Student: How does a small helical binder grip a surface where oily methionines and aromatic rings lie among positively charged arginines and lysines? The target is an RNA-guided endonuclease of the InsQ/TnpB family, from Bacillota.

Target sequence: MIRAKKVRLCPTKEQEKQLWQSSGTARWIFNWTLKMQEMNHRFGGKFISNNDLRKHITKMKKRPKYVWLNNVSNNIAKQAVKDACDAYKKWFNSMTGKSCLKAEKTRFKSRKKSKPAFYNDTIKLKVKPKSVLLEKIGWVKTSEQLPMNRKYSNPRVSFDGKYWYISVGIDEEQPSTALNR

Starting binder: MTREERIERRARRVLEAYRQGEITDNLEVIEALLDVLDDDDDDDDDDLDAFFDRLAREFRRARRER

Predicted starting complex, target first:
Amino acid sequence: MIRAKKVRLCPTKEQEKQLWQSSGTARWIFNWTLKMQEMNHRFGGKFISNNDLRKHITKMKKRPKYVWLNNVSNNIAKQAVKDACDAYKKWFNSMTGKSCLKAEKTRFKSRKKSKPAFYNDTIKLKVKPKSVLLEKIGWVKTSEQLPMNRKYSNPRVSFDGKYWYISVGIDEEQPSTALNR
Amino acid sequence: MTREERIERRARRVLEAYRQGEITDNLEVIEALLDVLDDDDDDDDDDLDAFFDRLAREFRRARRER
Repeated sequence: MIRAKKVRLCPTKEQEKQLWQSSGTARWIFNWTLKMQEMNHRFGGKFISNNDLRKHITKMKKRPKYVWLNNVSNNIAKQAVKDACDAYKKWFNSMTGKSCLKAEKTRFKSRKKSKPAFYNDTIKLKVKPKSVLLEKIGWVKTSEQLPMNRKYSNPRVSFDGKYWYISVGIDEEQPSTALNR
Repeated sequence: MTREERIERRARRVLEAYRQGEITDNLEVIEALLDVLDDDDDDDDDDLDAFFDRLAREFRRARRER
């Protein structure tokens, strides 16, 4: 059974700069992906796959204008593309009647309205007493202990207007069916 | 030259390259058109619908003429 756990981060000043850089880059890539999908659709093209968009970003990173994309984890870029593709696909299916579920049109994430957030790679996430290891940022202190020695899923870092948090899914084993117990 | 006139001129240049076969990949066309937008220091990305509609009409015209 997977339970969500959310814990406040206590970053240094330098770590906080890295958190802002990571979330800003994730937002830019999310918006870029939506623009690519929308313009492609208006041009009469079919939905663009995650892989094609990621290959295109790899080409873009070689250009001086986009070299700054290399300053954050590739896993942030990869997940931002997937999140945007998933959101666009849900909206498109709702609009065309392929789903009974109503979905809001996906909005670009503006600096003023969107909450800063980014993905941290699940495999690279490590937890020790009152600290978590964030990829390319380092060990960040936490206000309380995140359960240790667990399977983590979908780690996300976010800012709520006052504090930075990490949210993770934690796989909790079912209560033991031990016979003597 | 106004901002709109610069944008249209750059977008038309991209579409002409597409028409002439210099750009064959649609993702390259789309990214090049997005680059035309990114030359502005506009921090608000919310109102692109009219621009996308105009570019789509220009693209369809270029495709027919190709």

Tutor: It has to cover nonpolar atoms while leaving charges with partners or water. The structures and outcomes here are all computed, with nothing measured. Each design is compared with the template, the best binder so far.

Student: Binder D35, in helix 2, forms salt bridges with target R63 and K65 and a hydrogen bond with Y66. What does D35->I do?

Tutor: It scores level with the template, which stays. Isoleucine only grazes target K65 and Y66, while binder E28 picks up target K59, perhaps compensating.

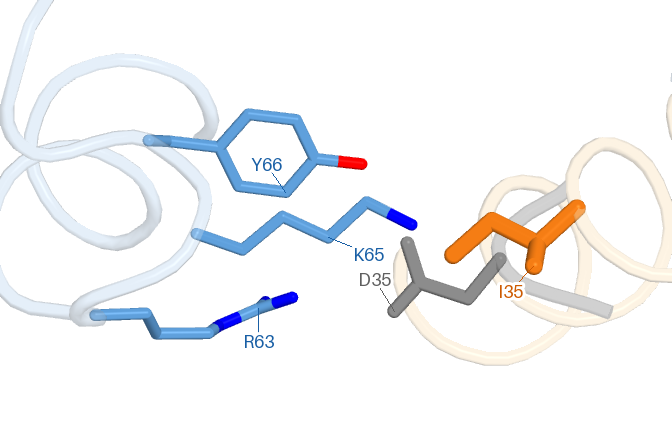
D35->I near target R63, K65 and Y66, with the old side chain gray, the new one orange and target residues blue. In every panel, a dashed line is a polar contact in that particular model; only those that persist from model to model count as bonds in the text.

Student: Binder D49, in helix 3, pairs with target R42 through a salt bridge and a backbone hydrogen bond. What about D49->R?

Tutor: The calculation has no real preference, so it is not kept. Two positive charges now sit close together, but added contacts with target F43 and G44 may offset that.

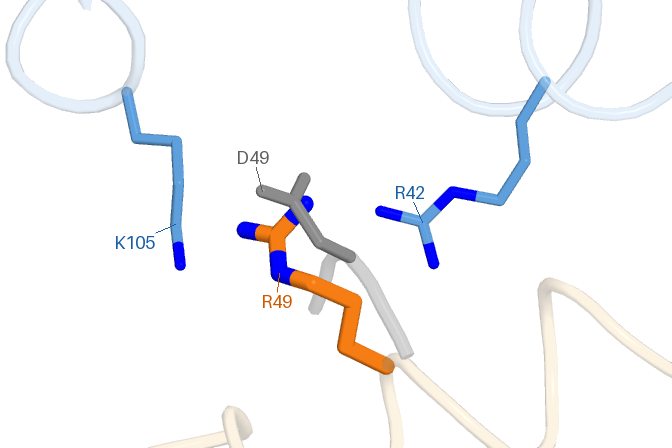
D49->R near target R42 and K105, with the old binder laid onto the new pose.

Student: Binder I30, in helix 2, rests against target M36, M39, N40 and F43. And I30->M?

Tutor: That is predicted to strengthen binding, and it becomes the template. The partners are unchanged, so contacts alone don't explain it. Possibly the flexible, unbranched methionine fits among them more closely.

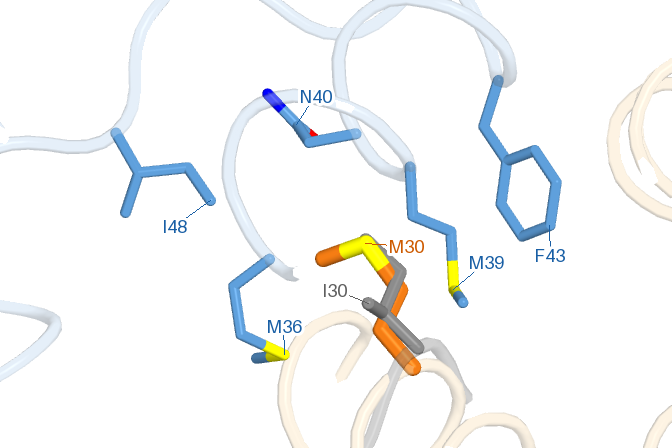
I30->M with target M36, M39, N40, F43 and I48.

Student: Binder L27 touches target M36, I48, D52 and H56, and binder D49 still pairs with target R42. What of L27->I with D49->R?

Tutor: The pair scores above the template, and both carry forward. I27 keeps those partners except M36, and R49 makes a backbone hydrogen bond with target R42. Since D49->R was neutral earlier, I27 may be responsible, but it is never tested alone.

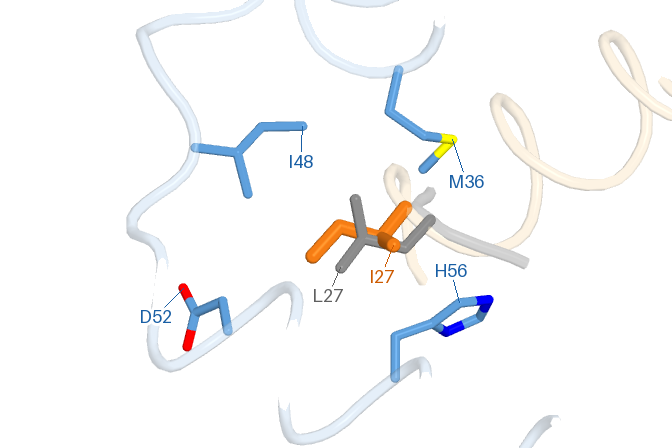
L27->I with target M36, I48, D52 and H56.

Student: In binder helix 3, F52 contacts target M39 and F43, and F59 contacts F43. How do F52->L and F59->Y fare?

Tutor: They are disfavored by the calculation. Y59 still meets target F43, whereas L52 leaves both partners for target R42. That shift is the likelier cause, though the mutations aren't separated.

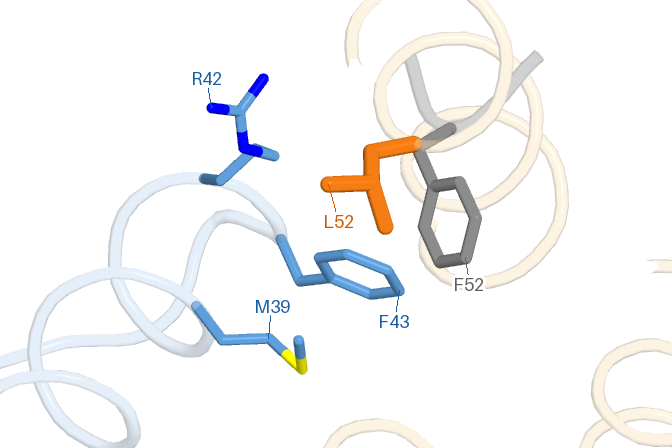
F52->L with target M39, R42 and F43.

Student: Suppose F52->L comes with I27->A and M30->I. Binder I27 lies against target I48, D52 and H56, while binder M30 and F52 share target M39 and F43.

Tutor: This design scores far below the template. A27 hardly reaches target M36 and H56, L52 again moves to R42, and I30 keeps methionine's partners. Binder L33 also loses target M39. Thinner nonpolar packing in several places probably adds up.

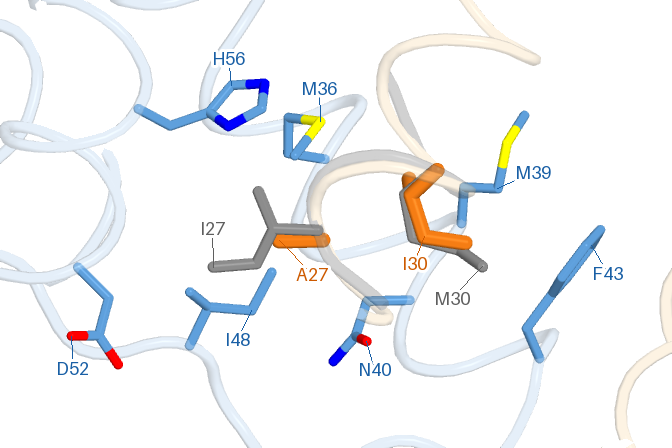
M30->I and I27->A with target M36, M39, N40, F43, I48, D52 and H56.

Student: Binder L15, in helix 1, has no lasting contact with the target. What does L15->F bring?

Tutor: No appreciable change in score, and leucine stays. The ring finds no partner either, presumably being too far from the interface.

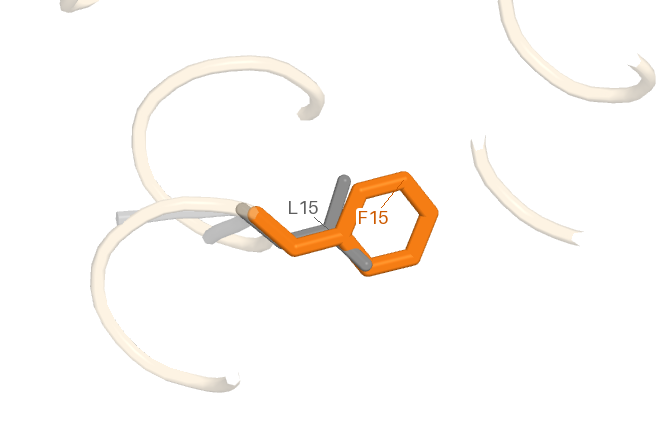
L15->F, with no target residue near enough to draw.

Student: Binder D39, in a loop, forms a salt bridge with target K35. What if D39->N joins M30->I and F52->L, at the two positions sharing target M39 and F43?

Tutor: The combination is inferior by the score. N39 has no stable partner, I30 keeps the same neighbors, and L52 turns to target R42. Binder L33 and L34 both lose target M39, suggesting looser packing, though no single mutation can be blamed.

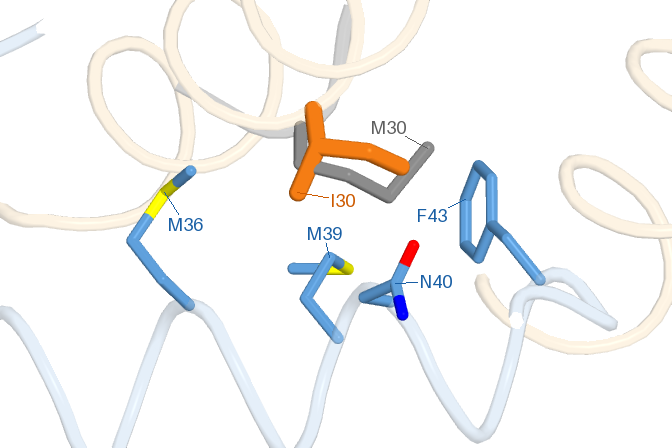
M30->I with target M36, M39, N40 and F43.

Student: Binder E31 touches target M36 and H56 and pairs with target R63, while binder D44, in the loop, has no regular partner. What about E31->D and D44->A?

Tutor: Together they are predicted to weaken binding. D31 keeps the salt bridge and hydrogen-bonds to target W32 and H56, and A44 stays unengaged. Binder F52 and R60 lose target F43, which may matter, but the cause is unclear.

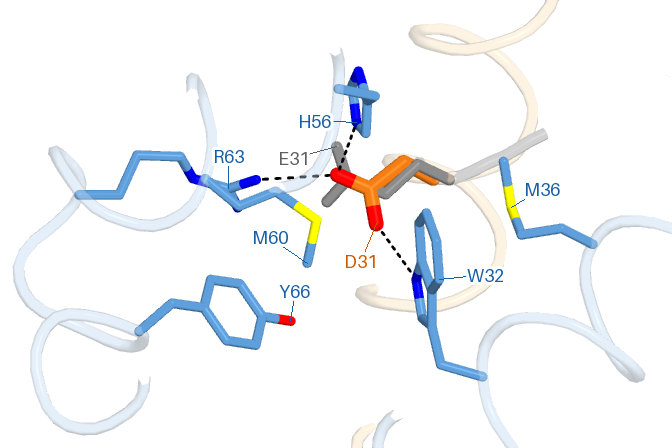
E31->D with target W32, M36, H56, M60, R63 and Y66.

Student: Binder E28 just brushes target H56 and K59, and binder L37 brushes target M39. And E28->D with L37->A?

Tutor: The score is about even, so neither is kept. D28 forms a salt bridge with target K59, A37 loses contact, and binder I27 slips off target I48 and D52. Gains and losses may cancel.

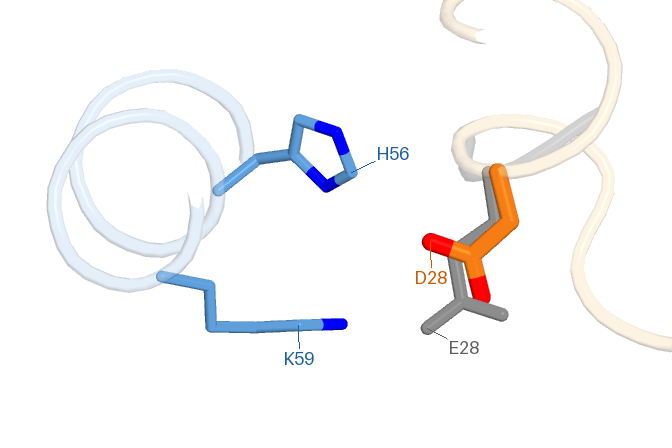
E28->D with target H56 and K59.

Student: What does F52->Y do by itself, where the binder's ring meets target M39 and F43?

Tutor: The calculation strongly disfavors it. Like leucine, tyrosine gives up both for target R42, and binder R60 loses target F43 and G44. The spot seems to need phenylalanine's shape without a hydroxyl, which is costly to bury unpaired.

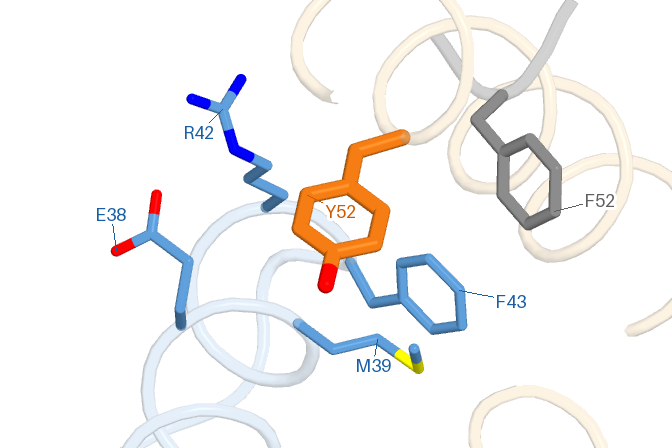
F52->Y with target E38, M39, R42 and F43.

Student: Binder M30 contacts target M36, M39, N40 and F43. Binder R60 hydrogen-bonds to the backbone of target R42 and lies against F43 and G44. What about M30->S with R60->D?

Tutor: That scores below the template. S30 no longer reaches target F43, and D60 has no steady partner. Both side chains are shorter, so either could be leaving that ring less covered.

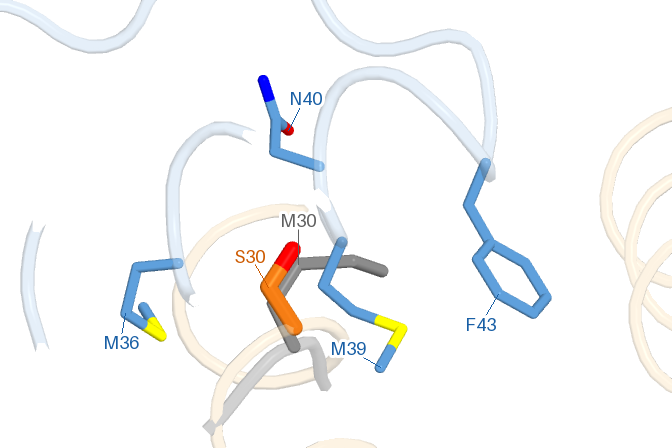
M30->S with target M36, M39, N40 and F43.

Student: Back at binder D35, with its links to target R63, K65 and Y66, what does D35->T do?

Tutor: Predicted binding is essentially unchanged, and aspartate stays. Threonine, like isoleucine, only skims target K65 and Y66. These polar links seem dispensable, perhaps because water competes for them.

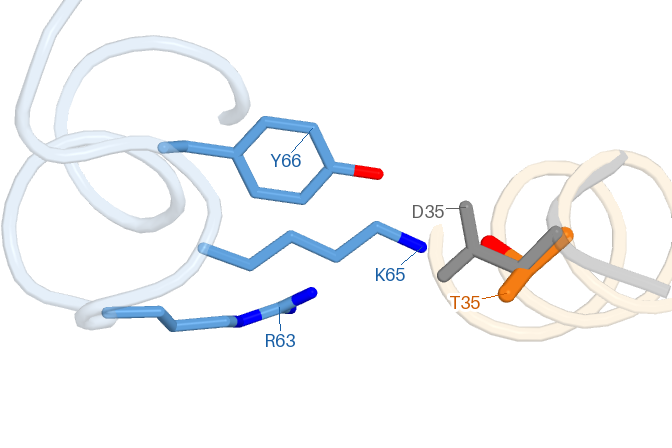
D35->T with target R63, K65 and Y66.

Student: Binder A32 and L48 have no consistent partners, and binder D39 pairs with target K35. How do A32->E, D39->N and L48->I fare?

Tutor: They are superior by the score and form the new template. E32 makes a salt bridge with target R63, N39 hydrogen-bonds to K35, and I48 settles against F108. Binder D41 also pairs with target R27. A broader interface plausibly helps, but the credit can't be divided.

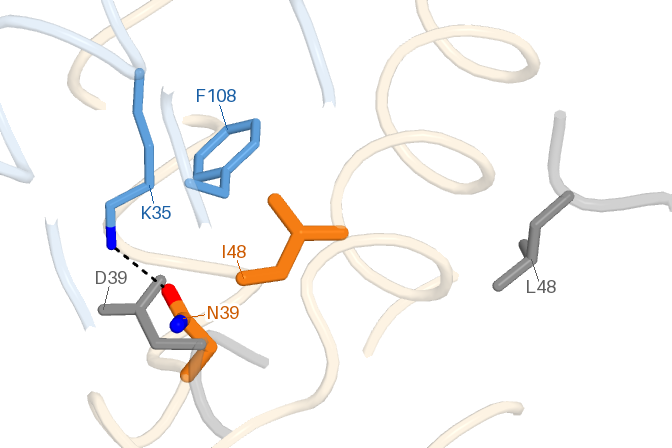
D39->N and L48->I with target K35 and F108.

Student: Now binder E28 grazes target H56, binder E31 contacts target H56, M60 and R63, and binder D35 holds target K65 and Y66. What of E28->D, E31->S and D35->I?

Tutor: The calculation rates them about equal to the template, which stands. D28 pairs with target K59, S31 hydrogen-bonds to H56, and I35 leans on Y66. These may replace the lost salt bridges.

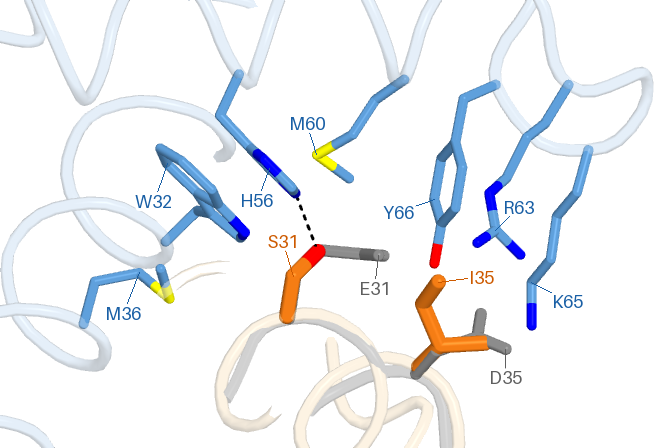
E31->S and D35->I with target W32, M36, H56, M60, R63, K65 and Y66.

Student: Which design is best overall?

Tutor: The one carrying L27->I, I30->M, A32->E, D39->N, L48->I and D49->R. It scores far above the start, with a confidently predicted interface.

Final binder: MTREERIERRARRVLEAYRQGEITDNIEVMEELLDVLDNDDDDDDDDIRAFFDRLAREFRRARRER

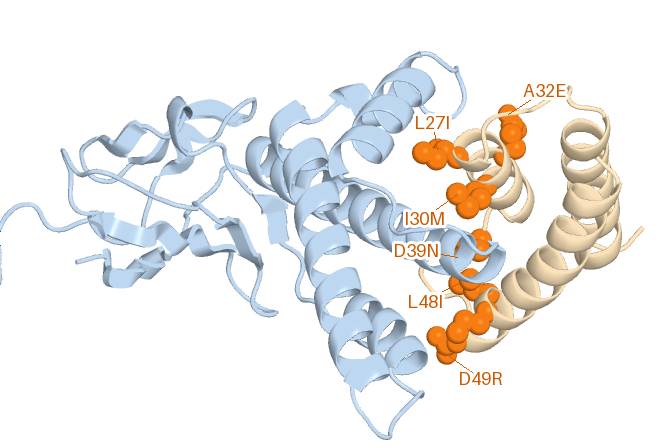
The final complex, target pale blue and binder pale orange, with side chains that differ from the start as orange spheres.

Student: So what does this target want?

Tutor: The predictions favor nonpolar cover over target M36, M39 and F43. On the binder, that means methionine at 30 and phenylalanine at 52, supported by L33, L34, L55, A56 and F59. They also favor designs with isoleucine at 27 and 48, glutamate at 32 near target R63, and a long R60 reaching the backbone of target R42, though those are never tested singly.

Binder positions 35 and 49 tolerate losing their salt bridges. Avoid tyrosine at 52, and be wary of leucine there, of small residues at 27, 30 and 60, and of E31->D with D44->A. In these predictions, fit around the nonpolar patch appears to matter more than any one charge pair.